Nanobody variants against a Toprim domain-containing protein

The target was a Toprim domain-containing protein from Bacillales.

Target sequence: MTVEKCIIVEGRSDMLKLAPIISEDVQIVCTNGTISEDALLELIEPYEECKLYTFFDADKSGERLRNLTKRIYSEAVHLLIPRTYIEVANVPSKVLAQRLREARFSVHKRYLV

Starting nanobody sequence: EVQLLESGGGLVQPGGSLRLSCAASGFTFSEDPMYWVRQAPGKGPEWVSTISDSGKVRYYADSVKGRFTISRDNSKNTLYLQMNSLRAEDTAVYYCAKVDDPDGNLDSDYRGQGTLVTVSS

Computed backbone of the complex, before any changes:
Amino acid sequence: MTVEKCIIVEGRSDMLKLAPIISEDVQIVCTNGTISEDALLELIEPYEECKLYTFFDADKSGERLRNLTKRIYSEAVHLLIPRTYIEVANVPSKVLAQRLREARFSVHKRYLV
Amino acid sequence: EVQLLESGGGLVQPGGSLRLSCAASGFTFSEDPMYWVRQAPGKGPEWVSTISDSGKVRYYADSVKGRFTISRDNSKNTLYLQMNSLRAEDTAVYYCAKVDDPDGNLDSDYRGQGTLVTVSS
Repeated sequence: MTVEKCIIVEGRSDMLKLAPIISEDVQIVCTNGTISEDALLELIEPYEECKLYTFFDADKSGERLRNLTKRIYSEAVHLLIPRTYIEVANVPSKVLAQRLREARFSVHKRYLV
Repeated sequence: EVQLLESGGGLVQPGGSLRLSCAASGFTFSEDPMYWVRQAPGKGPEWVSTISDSGKVRYYADSVKGRFTISRDNSKNTLYLQMNSLRAEDTAVYYCAKVDDPDGNLDSDYRGQGTLVTVSS
């Protein structure tokens, strides 16, 4: 596998928002709504060699997904957004960039102000 | 100024293949992810595929996964979409696009005039 990091997000809008910000090769994987433990395991399986991150919404659905991921892959790092935005897709790109940089992702300089 | 010019569309039978190209200028192509969006007659735009700035990470809509391949050649400032196993529902105008503002919507992104793909027997 040529990609060393993987971020699990809830949906396509999250992926489309994060992809322009990140300046390194990162696989972004979408759960696409409600997902079972077995389905999440199958989704993650191709990326088990990657450093795994989650970046879910700051709501009950996001917390459920974080807990589910913890059961399957205890080493995953859980990125959090400020609660005031609720959903990852609503977070300004510069705020997302700061959180990604704090987790040691490379981000495009135009998002670091 | 950002310019994107799509080409390679045409009429093809179901099961056929086409390769779309997008010539890019006016920005540092190698520093931006690129994507394809399509718009069928009378419908809203539909995201098709995204590729990372390096070309190593690729994303696909479920409707095209396994049939379409996005790629780029950063030395030629060109984005590609290889479309195989084409179906009637793939009929649309295809646009290459780049993000203007990640905090905006897809309608505010840069895109070209599009290239028409018609899949019909």

All structures and binding outcomes described here were predicted by computation, and none was measured in an assay.

1. The starting nanobody was changed from P to L at position 33 in CDR1 and from S to D at position 54 in CDR2. P33 had rested against target P20, and S54 had hydrogen-bonded to target D25. Predicted affinity decreased. No reliable pose emerged, but a carboxylate beside target D25 would plausibly be repelled.

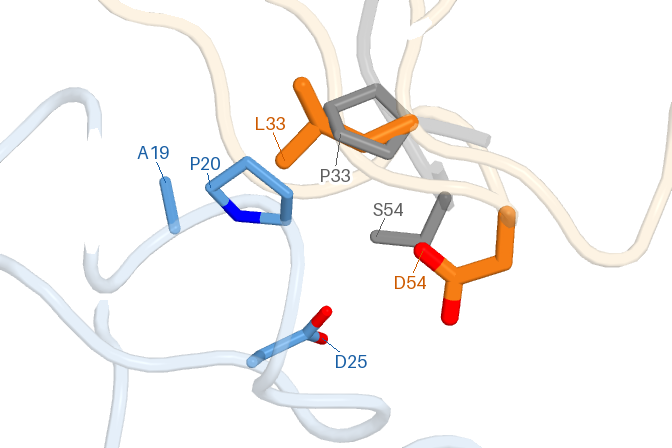
P to L at position 33 and S to D at position 54, with old side chains gray, new ones orange and target A19, P20 and D25 blue. These views use one predicted model apiece and draw its polar contacts as dashes; only those that persist from model to model count as bonds in the text.

2. P to N at position 33 was paired with K to R at position 56. The proline had touched target P20, and the lysine had formed a salt bridge with target D25. The calculation disfavored the pair. Its contacts were uncertain; since arginine keeps the charge, the polar asparagine facing a nonpolar patch was perhaps the greater burden.

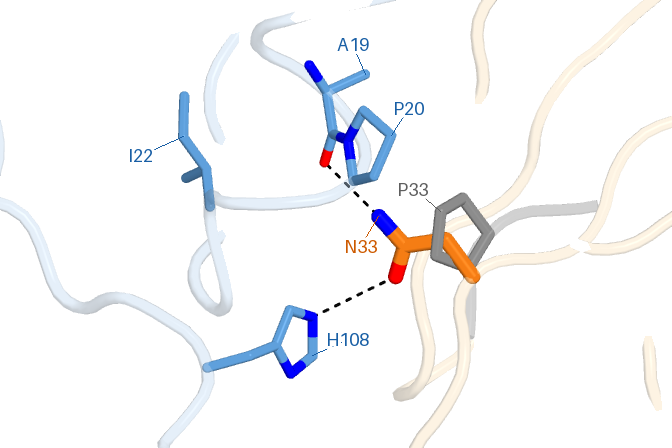
P to N at position 33, with target A19, P20, I22 and H108.

3. E to G at position 31 replaced a residue whose backbone hydrogen-bonded to target H108. The result was a predicted loss. The variant could not be placed with confidence. Glycine can make the same backbone bond, so its flexibility may instead have loosened CDR1.

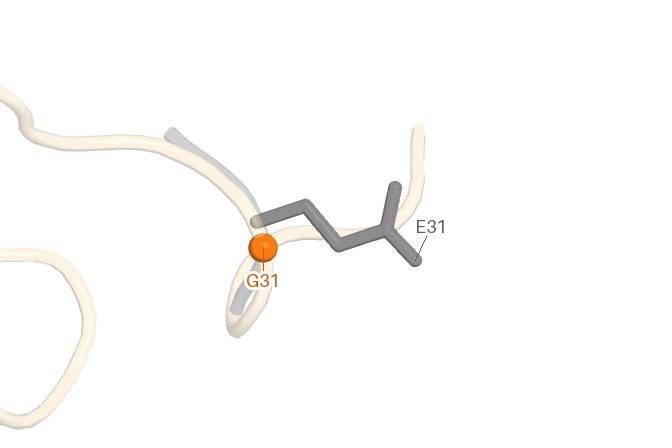
E to G at position 31, with no target residue near enough to draw.

4. This step combined Y to F at position 59 with D to Y at position 103 in CDR3. Y59 had lain against target M15 and I28 and hydrogen-bonded to the backbone of V26 and I28. D103 had formed a salt bridge with target K17, touched P92 and hydrogen-bonded to S93. Predicted affinity fell sharply, and the pose was unresolved. Removing either the hydroxyl or the carboxylate could have cost a polar anchor.

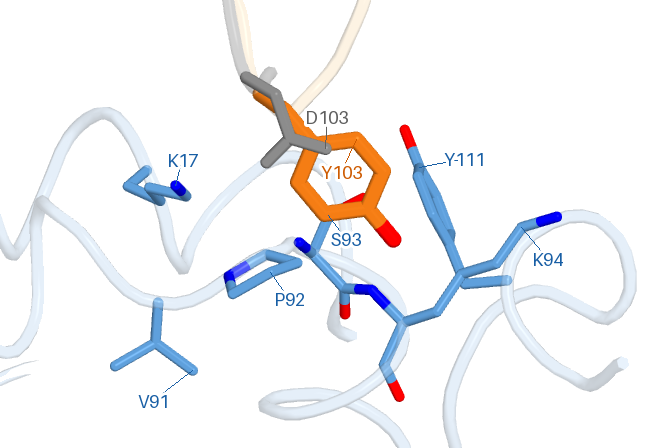
D to Y at position 103, laid onto the earlier design's pose near target K17, P92 and S93.

5. S to D at position 52 accompanied S to D at position 54. S52 had grazed target D25, the hydrogen-bond partner of S54. A large predicted loss followed. No dependable structure was obtained, but with binder D53 the changes made three consecutive acids, which probably repelled target D25.

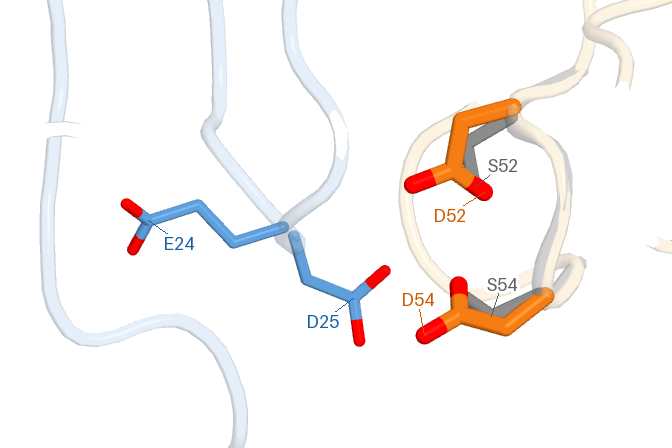
S to D at positions 52 and 54, laid onto the earlier design's pose beside target E24 and D25.

6. E to T at position 31 came with V to W at position 99. The E31 backbone had bonded to target H108, and V99 had contacted target P20. This variant was disfavored by the calculation. Its placement was uncertain; tryptophan may have crowded target P20, although the two effects were not separated.

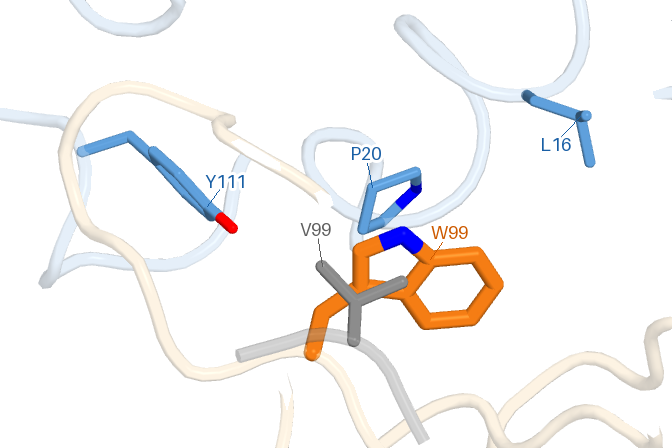
V to W at position 99, with target L16, P20 and Y111.

7. D to Y at position 32 was combined with P to L at position 33. D32 had formed a salt bridge with target R110, and P33 had touched target P20. Predicted affinity increased greatly, and the variant replaced the start as the running best. Y32 lay against target R110, while L33 covered both A19 and P20. The binder's E31 backbone bonded to target R110, and binder D53 exchanged its unfavorable proximity to target D25 for a hydrogen bond to H108. Broader packing probably reseated the loops. Leucine's presence here also suggested that D54 had been the liability in step 1.

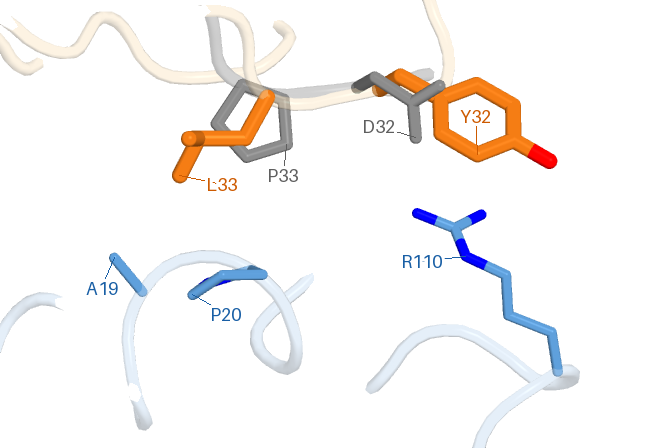
D to Y at position 32 and P to L at position 33, with target A19, P20 and R110.

8. The next changes were V to K at position 57 and P to W at position 102. V57 had lain along target D25, V26 and Q27, and P102 against target P20, S93 and Y111. The calculation strongly disfavored them and gave no reliable pose. Both sites may have lacked room for larger side chains.

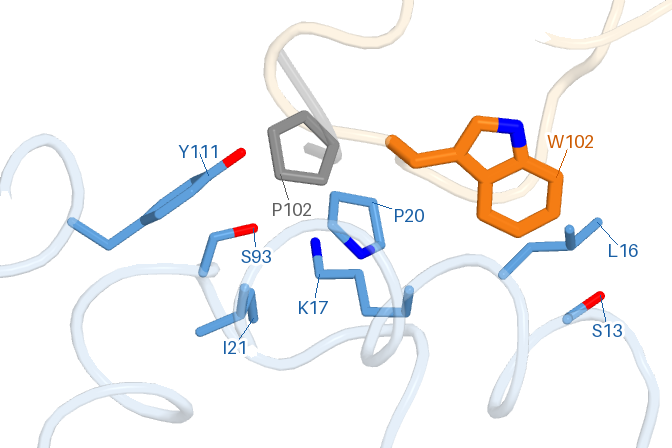
P to W at position 102, with target residues including K17, P20, S93 and Y111.

9. E to L at position 31 was paired with D to E at position 103. The E31 backbone had bonded to target R110, and D103 had engaged target K17, P92 and S93. Predicted affinity decreased. L31 kept the backbone bond, whereas E103 lost the aspartate's contacts and only brushed target K94. The extra methylene probably put the carboxylate out of register.

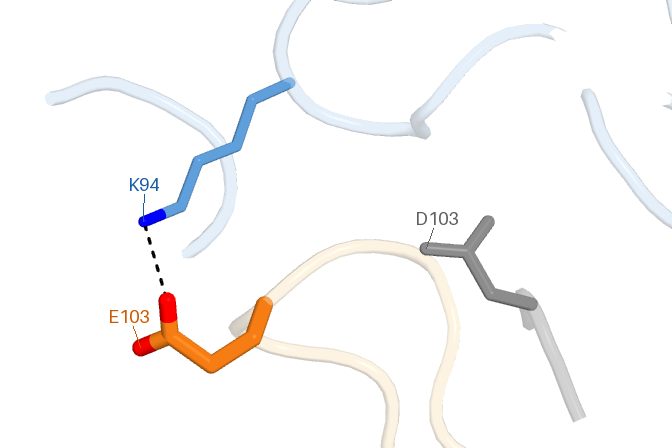
D to E at position 103 near target K94, with the old binder laid onto the new pose.

10. E to S at position 31 came with S to N at position 52. E31 had bonded through its backbone to target R110, and S52 had scarcely reached target D25. A predicted gain made this the running best. S31 retained the backbone bond, and N52 hydrogen-bonded to target D25. The longer, neutral amide plausibly suited that acid, though neither change was tested alone.

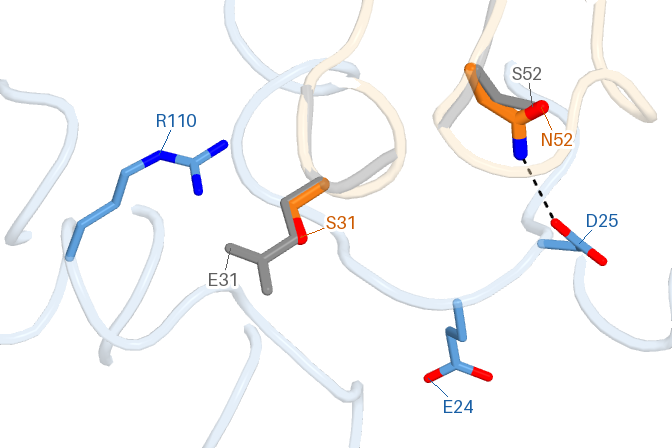
E to S at position 31 and S to N at position 52, with target E24, D25 and R110.

11. Y to V at position 59 was combined with D to N at position 100. Y59 had contacted target M15 and I28 and bonded to the I28 backbone; D100 had lightly touched target Y111. The predicted loss was large. The pose was uncertain, but valine probably could replace neither the ring's packing nor the hydroxyl's bond.

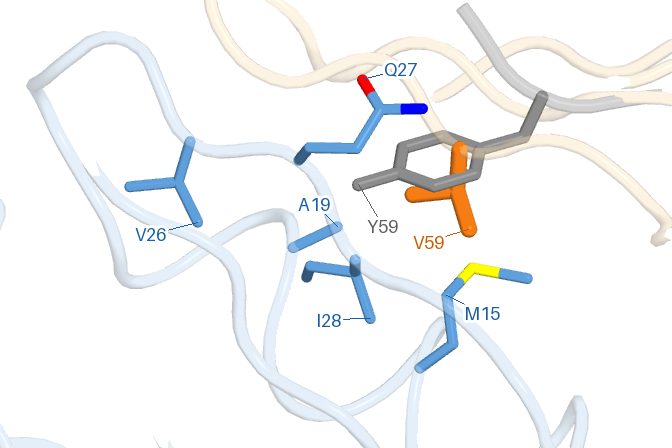
Y to V at position 59, with target residues including M15, V26 and I28.

12. R to K at position 58 altered a residue with no consistent target contact. The calculation favored it, and the variant became the running best. K58 only grazed target Q27, while the binder's S31 backbone gained a hydrogen bond to target H108. The local contacts did not explain the gain.

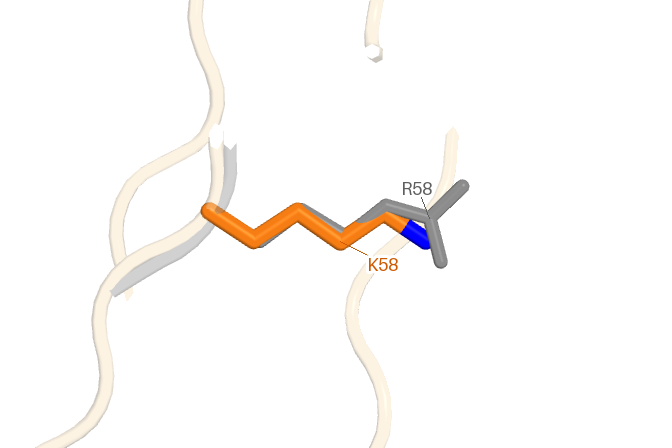
R to K at position 58, with no target residue near enough to draw.

13. Y to R at position 32 accompanied D to E at position 103. Y32 had rested on target R110, and D103 had held target K17, P92 and S93. Predicted affinity decreased steeply, with no trustworthy pose. Repulsion between R32 and target R110 may have compounded the glutamate mismatch inferred in step 9.

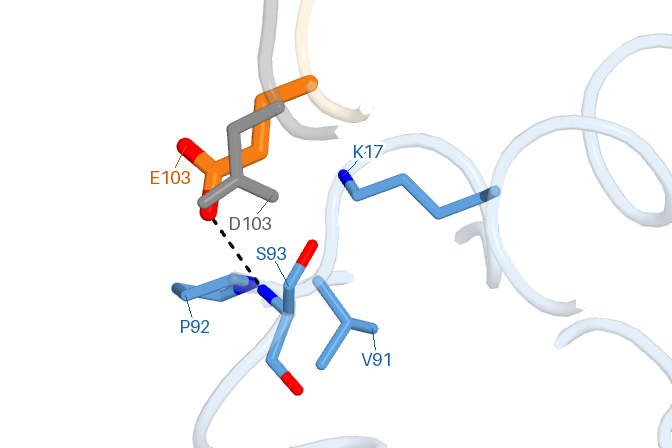
D to E at position 103, with target K17, V91, P92 and S93.

14. V to Y at position 57 replaced the side chain lying along target D25, V26 and Q27. It brought a large predicted loss. Y57 kept those contacts and added packing and a hydrogen bond with target E4, but binder K56 lost its salt bridge to target D25. The ring may have disturbed a pairing worth more than the added contacts.

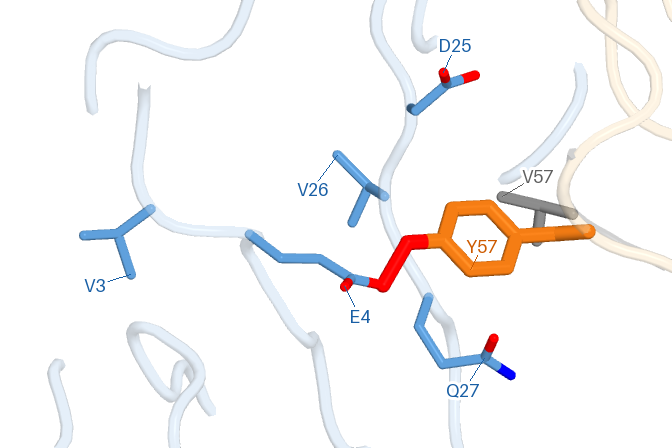
V to Y at position 57, with target V3, E4, D25, V26 and Q27.

15. Y to D at position 32 was paired with P to A at position 102. Y32 had contacted target R110, and P102 target S93 and Y111. The pair was disfavored by the calculation. D32 regained its salt bridge and Y59 its bond to the target V26 backbone, but A102 made no lasting contact. Binder S31 lost its bonds to target H108 and R110, and binder D53 lost its H108 bond and again approached target D25. Lost packing and hydrogen bonds apparently outweighed the restored interactions.

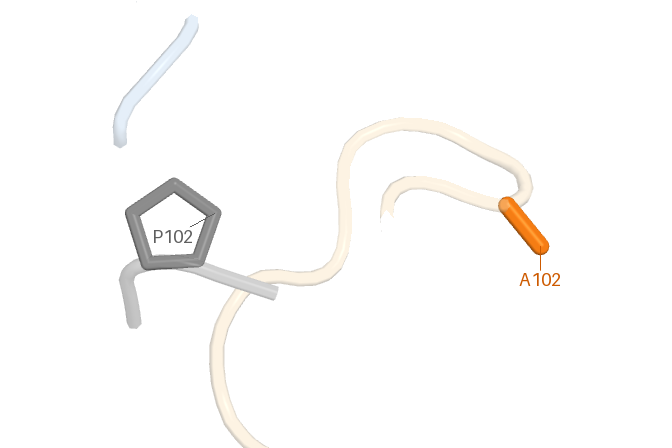
P to A at position 102, with the old binder laid onto the new pose and no target residue near enough to draw.

16. S to Q at position 31 replaced a residue bonded through its backbone to target H108 and R110. Predicted affinity was essentially unchanged, and serine was retained. Q31 kept only the R110 bond. Side-chain identity probably mattered little here because the contact ran through the backbone.

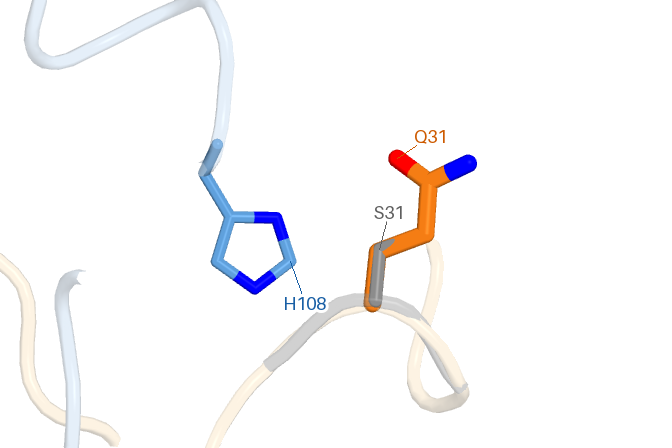
S to Q at position 31, with target H108.

17. K to F at position 56 replaced the lysine that lay against target D25 in a salt bridge. The calculation strongly disfavored the change. No pose could be assigned confidently, but the missing positive charge beside that acid was a likely cause.

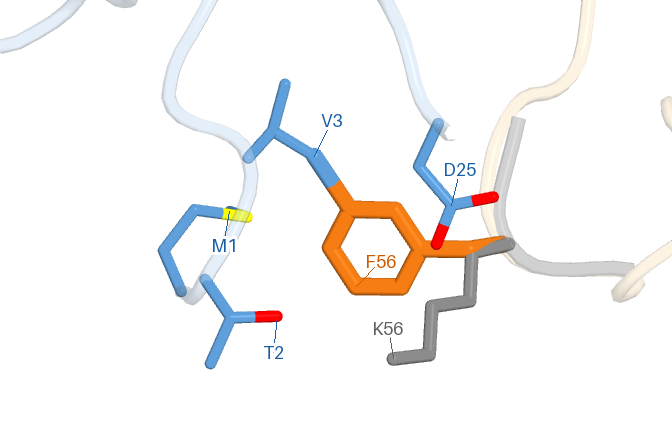
K to F at position 56, with target M1, T2, V3 and D25.

The best design overall came from step 12. It carried S31, Y32, L33, N52 and K58, with a confidently modelled interface and a large predicted gain over the start.

Final nanobody sequence: EVQLLESGGGLVQPGGSLRLSCAASGFTFSSYLMYWVRQAPGKGPEWVSTINDSGKVKYYADSVKGRFTISRDNSKNTLYLQMNSLRAEDTAVYYCAKVDDPDGNLDSDYRGQGTLVTVSS

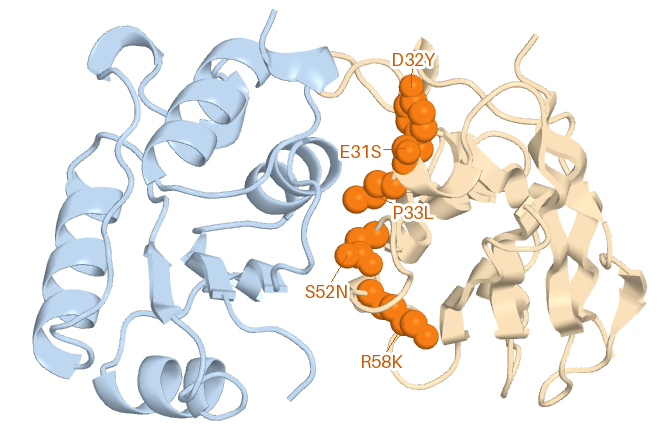
The final complex, with the target pale blue, the binder pale orange and side chains that differ from the start as orange spheres.

Against this target, the predictions favored an aromatic residue at binder position 32 on target R110, together with leucine at 33 over target A19 and P20. Around target D25, they favored neutral hydrogen-bond donors at binder positions 52 and 54, lysine at 56 and compact valine at 57. Lysine was preferred to arginine at 58, for unclear reasons. The modelled interface also rested on binder Y59 at target M15 and I28, binder D103 at target K17 and S93, and nonpolar packing by binder V99, P102 and the unvaried framework residue W47.

The calculation disfavored glycine at position 31, phenylalanine at 56 and tyrosine at 57 as single changes. Paired changes, which gave less direct evidence, argued against acids at 52 and 54, charged residues at 32, tryptophan at 99 or 102, and replacing Y59 or D103, even with close chemical relatives.